The starting design was an 82-residue minibinder that laid its first and third helices against a MafI family immunity protein from Gottfriedia.

Target: MNLNSQIKNIVEGMSELSKNDIQAINELLVHDEWGVALEHLCASLIEDNINISNEQFIEIRNIGEKMKMESSLWEELNYFIR

Starting binder: MTEQELENERNKRRYERYLSIFRRLAESPKVPDDLKKLIYRMVYEISSVVYRLLDGNPVDEEDEEVVDKAKEALKEIAERIR

Predicted starting complex, target first:
Amino acid sequence: MNLNSQIKNIVEGMSELSKNDIQAINELLVHDEWGVALEHLCASLIEDNINISNEQFIEIRNIGEKMKMESSLWEELNYFIR
Amino acid sequence: MTEQELENERNKRRYERYLSIFRRLAESPKVPDDLKKLIYRMVYEISSVVYRLLDGNPVDEEDEEVVDKAKEALKEIAERIR
Repeated sequence: MNLNSQIKNIVEGMSELSKNDIQAINELLVHDEWGVALEHLCASLIEDNINISNEQFIEIRNIGEKMKMESSLWEELNYFIR
Repeated sequence: MTEQELENERNKRRYERYLSIFRRLAESPKVPDDLKKLIYRMVYEISSVVYRLLDGNPVDEEDEEVVDKAKEALKEIAERIR
């Protein structure tokens, strides 16, 4: 499963994300802006105080590590694990 | 560290997350050139908030409006990315 599909699956499992954020993230994924899409996802979750599961956090972290992004991108999501 | 200093650090990270997104979009060849002005304006406005926070100022109502602007700009850019 490629990174695009992994991010898409995570977003589809997050019903608390706003419709505008889901739409924006999906458009970024369609156009292969995977890094921006992941950053947008993390920013949206934190901004809107959306709790995530431990499994969702691990998936986000794994994707960010595979893309060699800075850990600061997802680190604060630890405080949102329910 | 004071409570205000902790709050400013949280807000600095908050604005830096949006700043990172717009900096990535500024470098993307998939973003239409007519949107680069919007991106540069968002980078400027978000950076100004970060500098205010580094100077010890709390987030004010005008700074909160920058987050709203950032969300709207992200939606517009995502809808027009190629």

Helix 1 presented R13, R14, R17 and R24 to the target's acidic E76, E47 and E39, with the binder's I21 and L25 packing alongside. Helix 3 ran past the target's D48, H40, N20 and A24, and the binder's tail reached the target's H31.

All structures and binding changes here were computed, with nothing measured. Each mutant was compared with the parent sequence, meaning the best design up to that point.

## L25F

The binder's L25, on helix 1, packed against the target's V36 and was swapped for phenylalanine. The predicted interaction suffered badly. No reliable bound arrangement emerged, perhaps because a rigid ring needs more room beside V36 than leucine does.

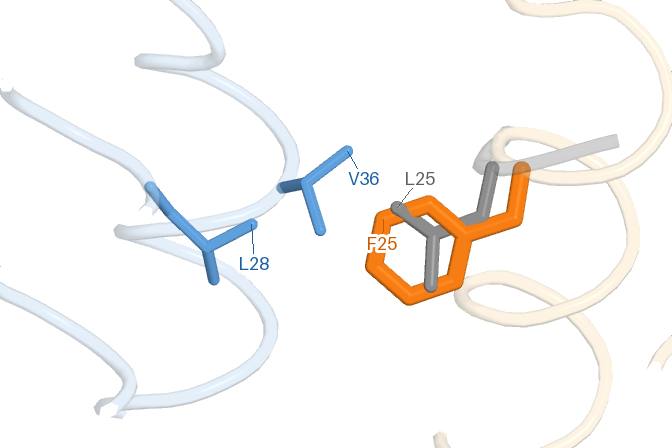
L25F near the target's L28 and V36, with the old side chain in gray, the new one in orange and target residues in blue. Only one of the repeated predictions is pictured each time, with dashes for its possible hydrogen bonds; some don't hold up in repeat predictions, and the text doesn't count them.

## V67A

On helix 3, the binder's V67 only grazed the target's E47. Given V67A, the mutant was expected to fall far short of the parent sequence. It could not be placed on the target with confidence. So faint a contact hardly explains the loss, though valine may also support the binder's own fold.

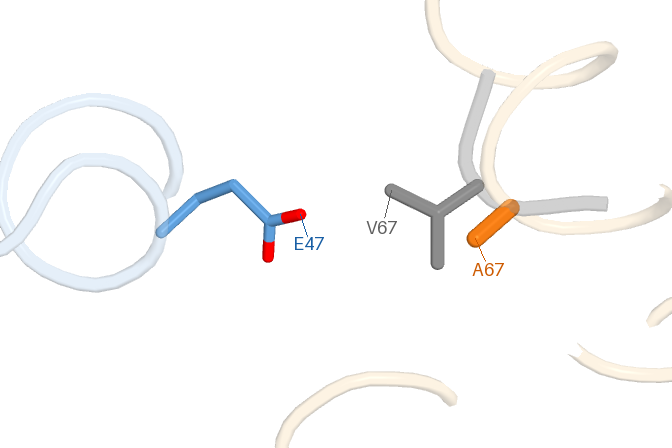
V67A beside the target's E47.

## R17H

The binder's R17, on helix 1, lay against the target's A43 and I46 and formed a salt bridge with E76. According to the prediction, the R17H mutant bound worse than the parent sequence. Its placement was uncertain. Histidine is shorter and mostly uncharged, so it probably could not both cover the hydrophobic patch and pair with the acid.

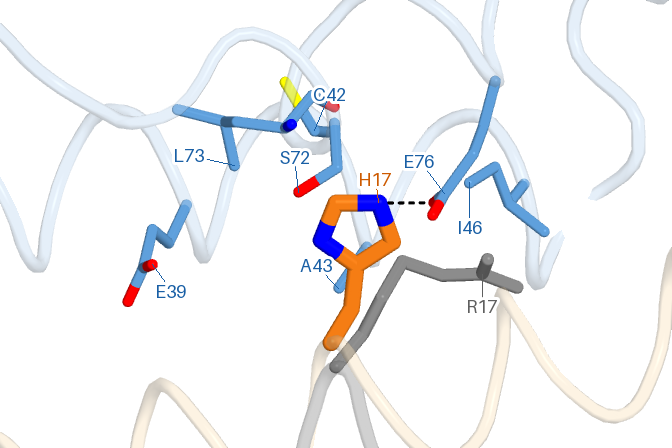
R17H with target residues including A43, I46 and E76.

## I81L

In the binder's tail, I81 packed on the target's H31 and hydrogen-bonded to it through the backbone. The computed verdict on I81L was favorable, and the swap entered the parent sequence.

Leucine kept both interactions and also reached the target's E27. Elsewhere, the binder's I21 picked up the target's H40 and its R82 met E27, while its K30 stopped packing on E33. Moving the side chain's branch one carbon outward may have let the tail settle more snugly.

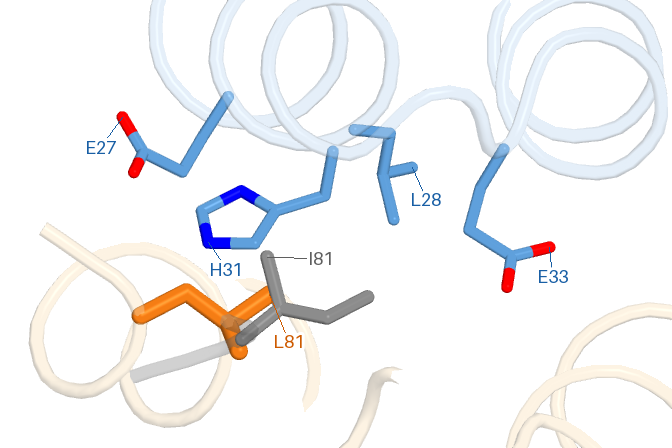
I81L among the target's E27, L28, H31 and E33.

## I21V

The binder's I21, on helix 1, now rested on the target's E39 and H40. Predicted binding deteriorated sharply after I21V. The mutant had no convincing bound position. Valine is just one carbon smaller, which suggests that this site depends on a side chain long enough to reach across.

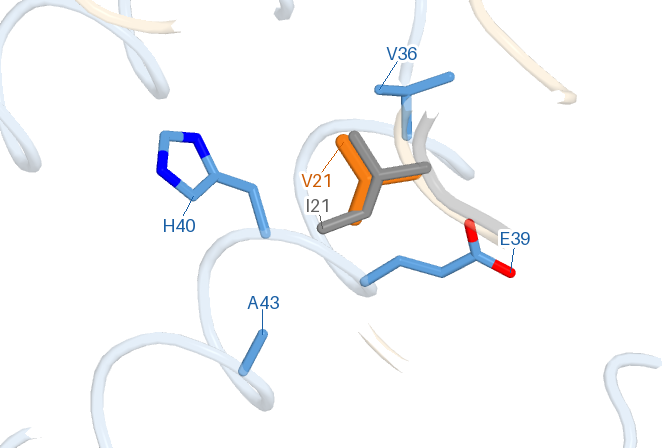
I21V facing the target's V36, E39, H40 and A43.

## S20P

Next door, the binder's S20 hydrogen-bonded to the target's E39. With S20P, the modelled interaction suffered heavily.

Proline only brushed E39, and the binder's I21 lost the target's H40. New contacts, including the binder's Y18 on the target's A43, did not compensate. Proline has neither a hydroxyl nor a backbone NH, so it probably disturbed helix 1 as well as removing the hydrogen bond.

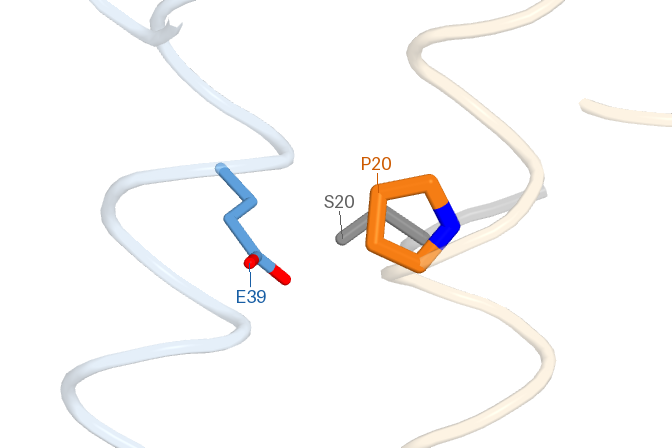
S20P next to the target's E39.

## K30R

The binder's K30, in the loop after helix 1, hydrogen-bonded to the backbone of the target's H31 and formed a salt bridge with D32. The K30R mutant was expected to fall short of the parent sequence.

Arginine kept the hydrogen bond, packed on the target's D32 and E33, and moved the salt bridge to E33. These contacts look reasonable and do not explain the decline.

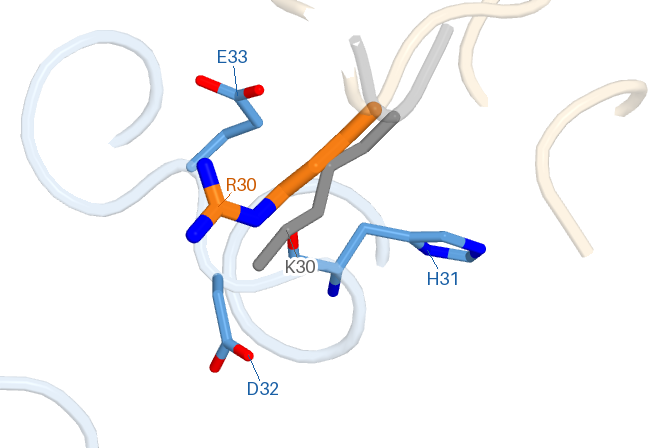
K30R by the target's H31, D32 and E33.

## V50I and L74I

The binder's V50, on helix 2, had no lasting contact with the target, while its L74, on helix 3, packed on the target's H40. Both were swapped for isoleucine. The prediction had this mutant binding better than the parent sequence, and both swaps were carried forward.

I50 stayed out of the interface and I74 still met H40. The binder's Y18, K30 and V67 gained packing on the target's A43, E33 and E47, respectively, while its R82 left E27. A subtle repacking of the helices could account for this, but neither swap can be credited alone.

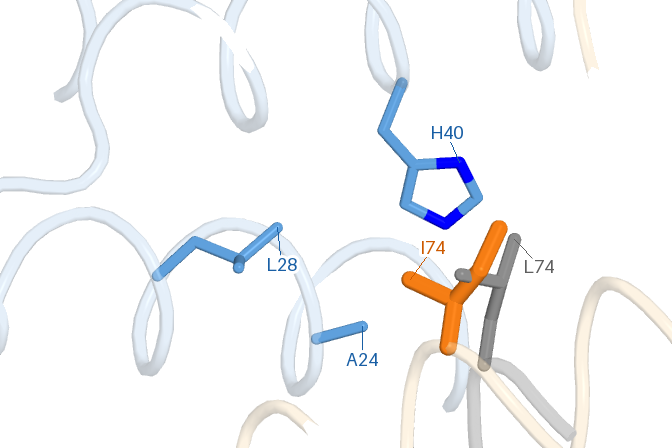
L74I near the target's A24, L28 and H40.

## I21M

The binder's I21, still against the target's E39 and H40, was swapped for methionine. The predicted effect on binding was neutral, and isoleucine stayed.

Methionine kept both partners and added the target's V36. On helix 3, however, the binder's V67 lost the target's E47, K71 its salt bridge to D48, and I74 its hold on H40. A long, flexible chain apparently fitted, with the local gain offset elsewhere.

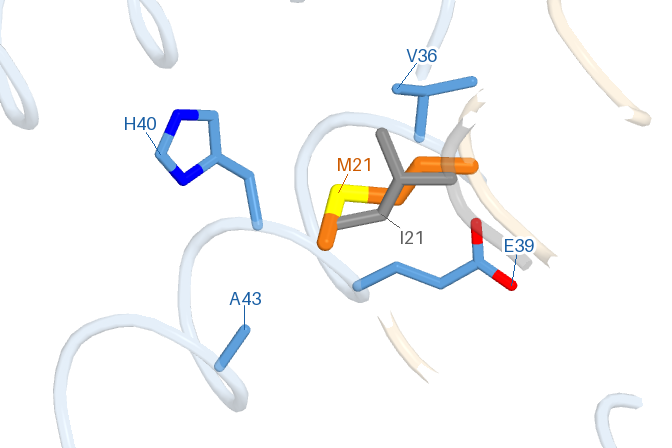
I21M with the target's V36, E39, H40 and A43.

## K71Y

From helix 3, the binder's K71 packed on the target's D21 and formed salt bridges with both D21 and D48. After K71Y, computed binding deteriorated steeply. No trustworthy complex was found. Tyrosine puts a bulky neutral ring where a positive charge sat between acids, a likely mismatch in both shape and charge.

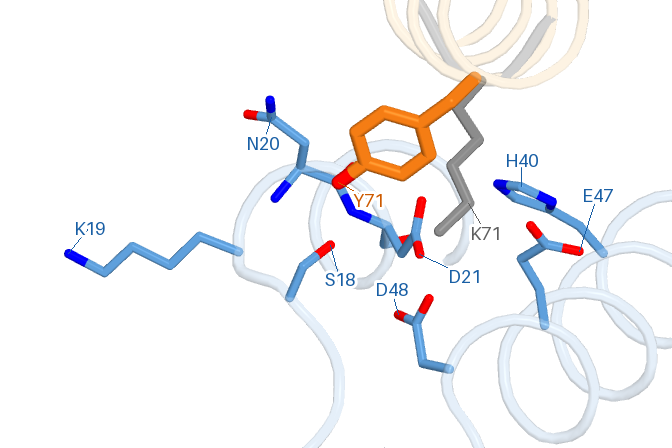
K71Y laid onto the earlier design's pose, with target residues including D21, E47 and D48.

## V67I and A78E

These swaps both fell on helix 3, where the binder's V67 packed on the target's E47 and its A78 on the target's A24 and L28. The predicted interaction suffered greatly.

The pair left no dependable binding geometry. Glutamate seems a poor match for the close, hydrophobic spot that alanine occupied, but V67I may also have hurt, and the effects cannot be separated.

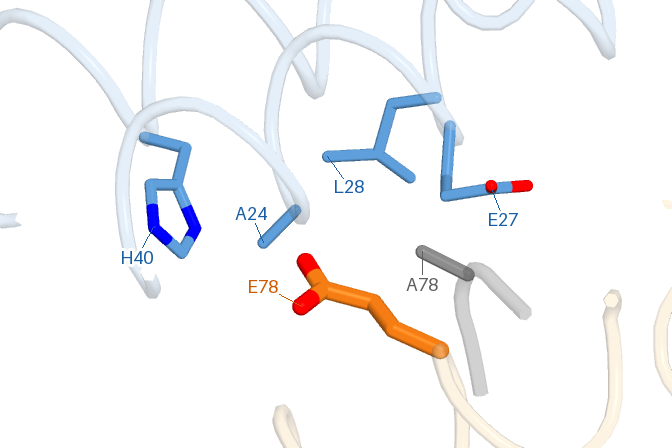
A78E against the target's A24, E27, L28 and H40.

## R82V

The binder's C-terminal R82 made only glancing contact with the target's H31. Given R82V, the mutant was expected to surpass the parent sequence, and valine was adopted.

Valine touched H31 just as lightly, and no other contacts changed. The interface therefore offers no clear reason for the gain.

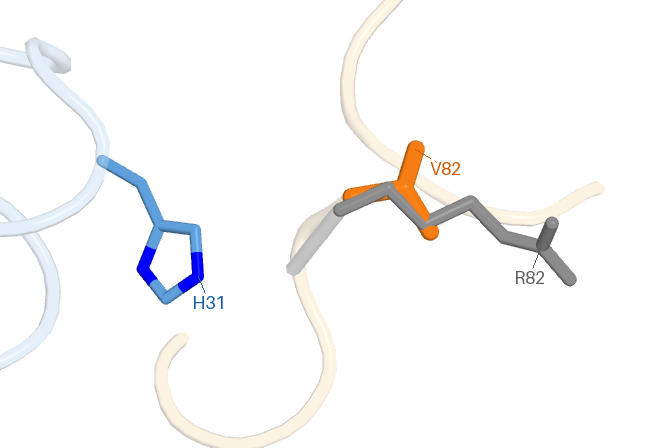
R82V near the target's H31.

## K75E and V82R

The binder's K75, on helix 3, lay across the target's N20, Q23 and A24, while its V82 skimmed H31. This mutant combined K75E with a return to arginine at 82. According to the prediction, it bound far worse than the parent sequence.

E75 kept only N20 and brought a negative charge near the target's D21, which lost its salt bridge to the binder's K71. The binder's R14 also stopped packing on the target's E47. Charge repulsion is a plausible contributor, but R82, again scarcely in contact, had already proved less favorable than valine in the predictions.

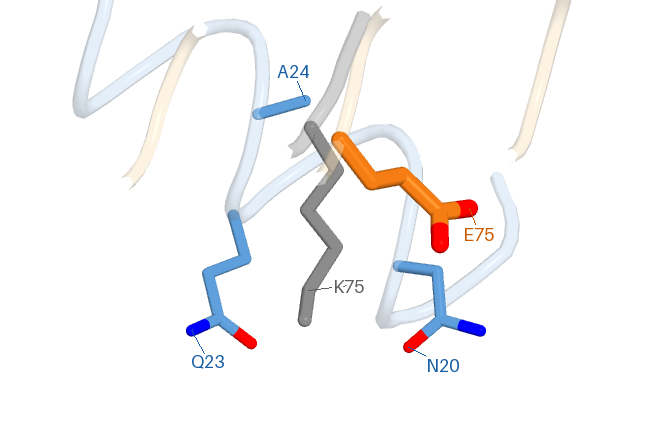
K75E alongside the target's N20, Q23 and A24.

## E72D and I74A

On helix 3, the binder's E72 hydrogen-bonded to the target's N20, and its I74 packed on the target's H40. Shortening both, with E72D and I74A, was computed to be strongly unfavorable for binding.

D72 had no persistent partner and A74 hardly reached H40. The binder's K71 again lost its salt bridge to the target's D21. Both new side chains were probably too short, though their shares of the loss are unknown.

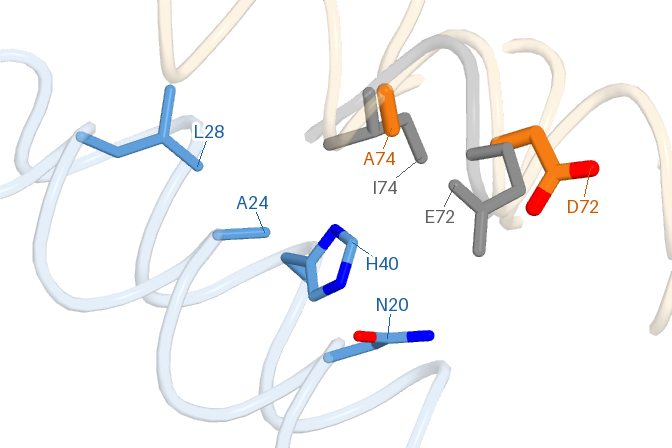
I74A and E72D with the target's N20, A24, L28 and H40.

## I21Y

Here tyrosine replaced the binder's I21, which packed on the target's E39 and H40. Predicted binding deteriorated severely, and no well-defined complex emerged. Since methionine had been tolerated, the trouble was more likely the ring's width and rigidity, or its polar hydroxyl, than added length alone.

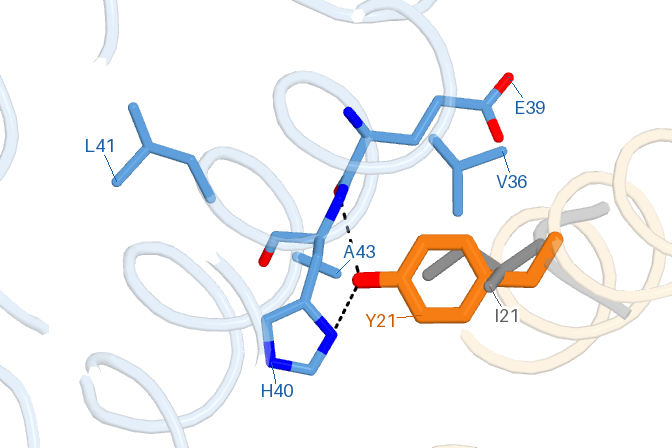
I21Y among target residues including V36, E39 and H40.

## I21W

The same binder isoleucine, on the target's E39 and H40, was also swapped for tryptophan. The modelled interaction suffered a large setback, with the binder's position left unresolved. Taken with valine, methionine and tyrosine, this suggests a narrow space that needs filling but cannot take an aromatic ring.

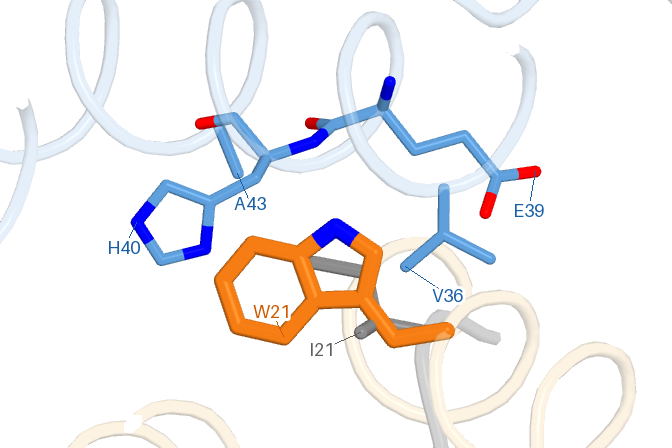
I21W opposite the target's V36, E39, H40 and A43.

## K75P

The binder's K75, spanning the target's N20, Q23 and A24, was swapped for proline. This mutant was expected to bind less well than the parent sequence.

Proline retained only a light touch on A24. The binder's K71 gained packing on the target's E47 but lost its salt bridge to D21, and its R14 and V67 stopped packing on E47. Like glutamate, proline gave up lysine's reach and positive charge, and it may also have strained helix 3.

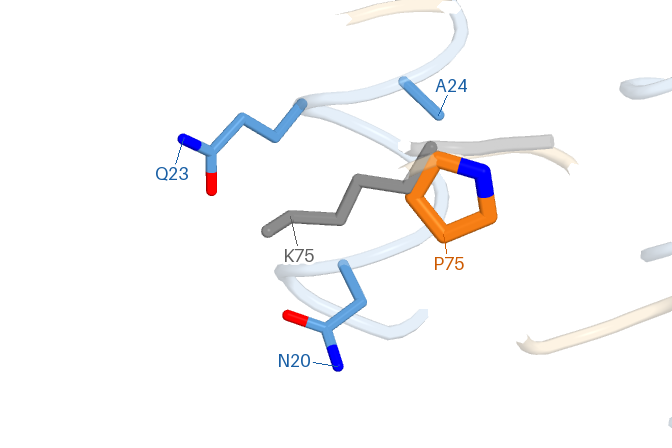
K75P near the target's N20, Q23 and A24.

## E79M

Late in helix 3, the binder's E79 was only just in contact with the target's E27. Predicted binding remained comparable after E79M, so the parent sequence stood.

Methionine packed on E27, and the binder's K75 gained a hydrogen bond to the target's N20. Those additions brought no clear benefit, perhaps because this position lies at the interface's edge.

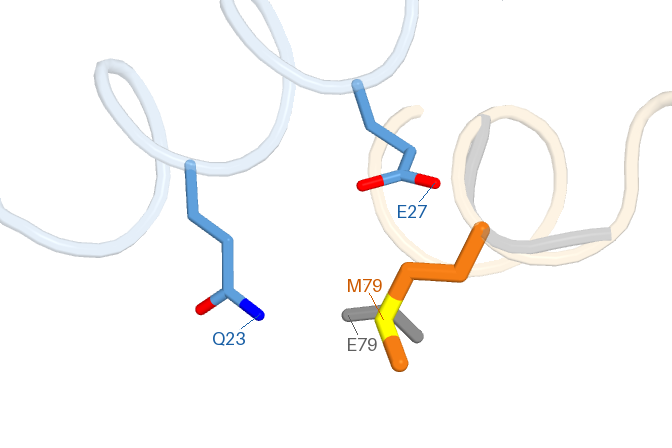
E79M beside the target's Q23 and E27.

## What this target wants

The best design carried V50I, L74I, I81L and R82V. It was predicted to bind far better than the starting design, with a confidently modelled interface.

Final binder: MTEQELENERNKRRYERYLSIFRRLAESPKVPDDLKKLIYRMVYEISSVIYRLLDGNPVDEEDEEVVDKAKEAIKEIAERLV

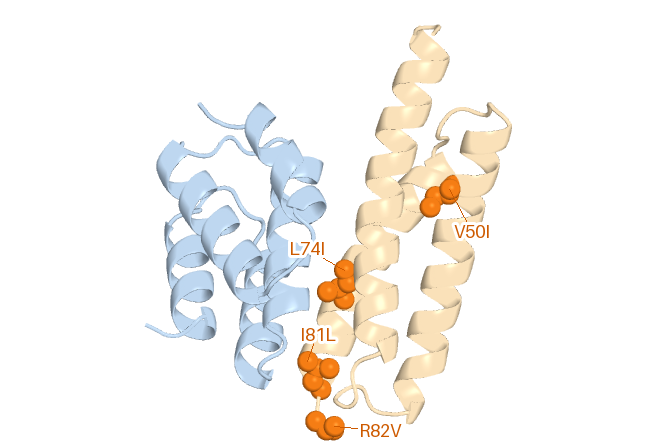
The final complex, with the target in pale blue, the binder in pale orange and side chains that differ from the start as orange spheres.

The predictions favor long, positive side chains facing this target's acids. On the binder, that means arginine at 17 for the target's E76 and lysine at 71 for D21 and D48, with lysine also preferred at 30 and 75. The binder's R13, R14 and R24 formed further salt bridges but were never varied. Its S20 and E72 supplied hydrogen bonds to the target's E39 and N20.

Between those charges, the predictions favor closely fitted aliphatic side chains: isoleucine or methionine at binder position 21 against the target's E39 and H40, leucine at 25 against V36, and valine at 67 by E47. The tail did best with leucine at 81, on the target's H31, and valine at 82. Isoleucine at 50 and 74 and alanine at 78 belong to the favored design, though those positions were changed only in paired swaps.

The predictions argue against aromatic rings at binder positions 21, 25 and 71, proline in the contacting helices, and shortening side chains that reach the target. More tentatively, they discourage acids at 75 and 78. Extra contacts alone were a poor guide, as the methionine mutants made new ones without a predicted gain in binding.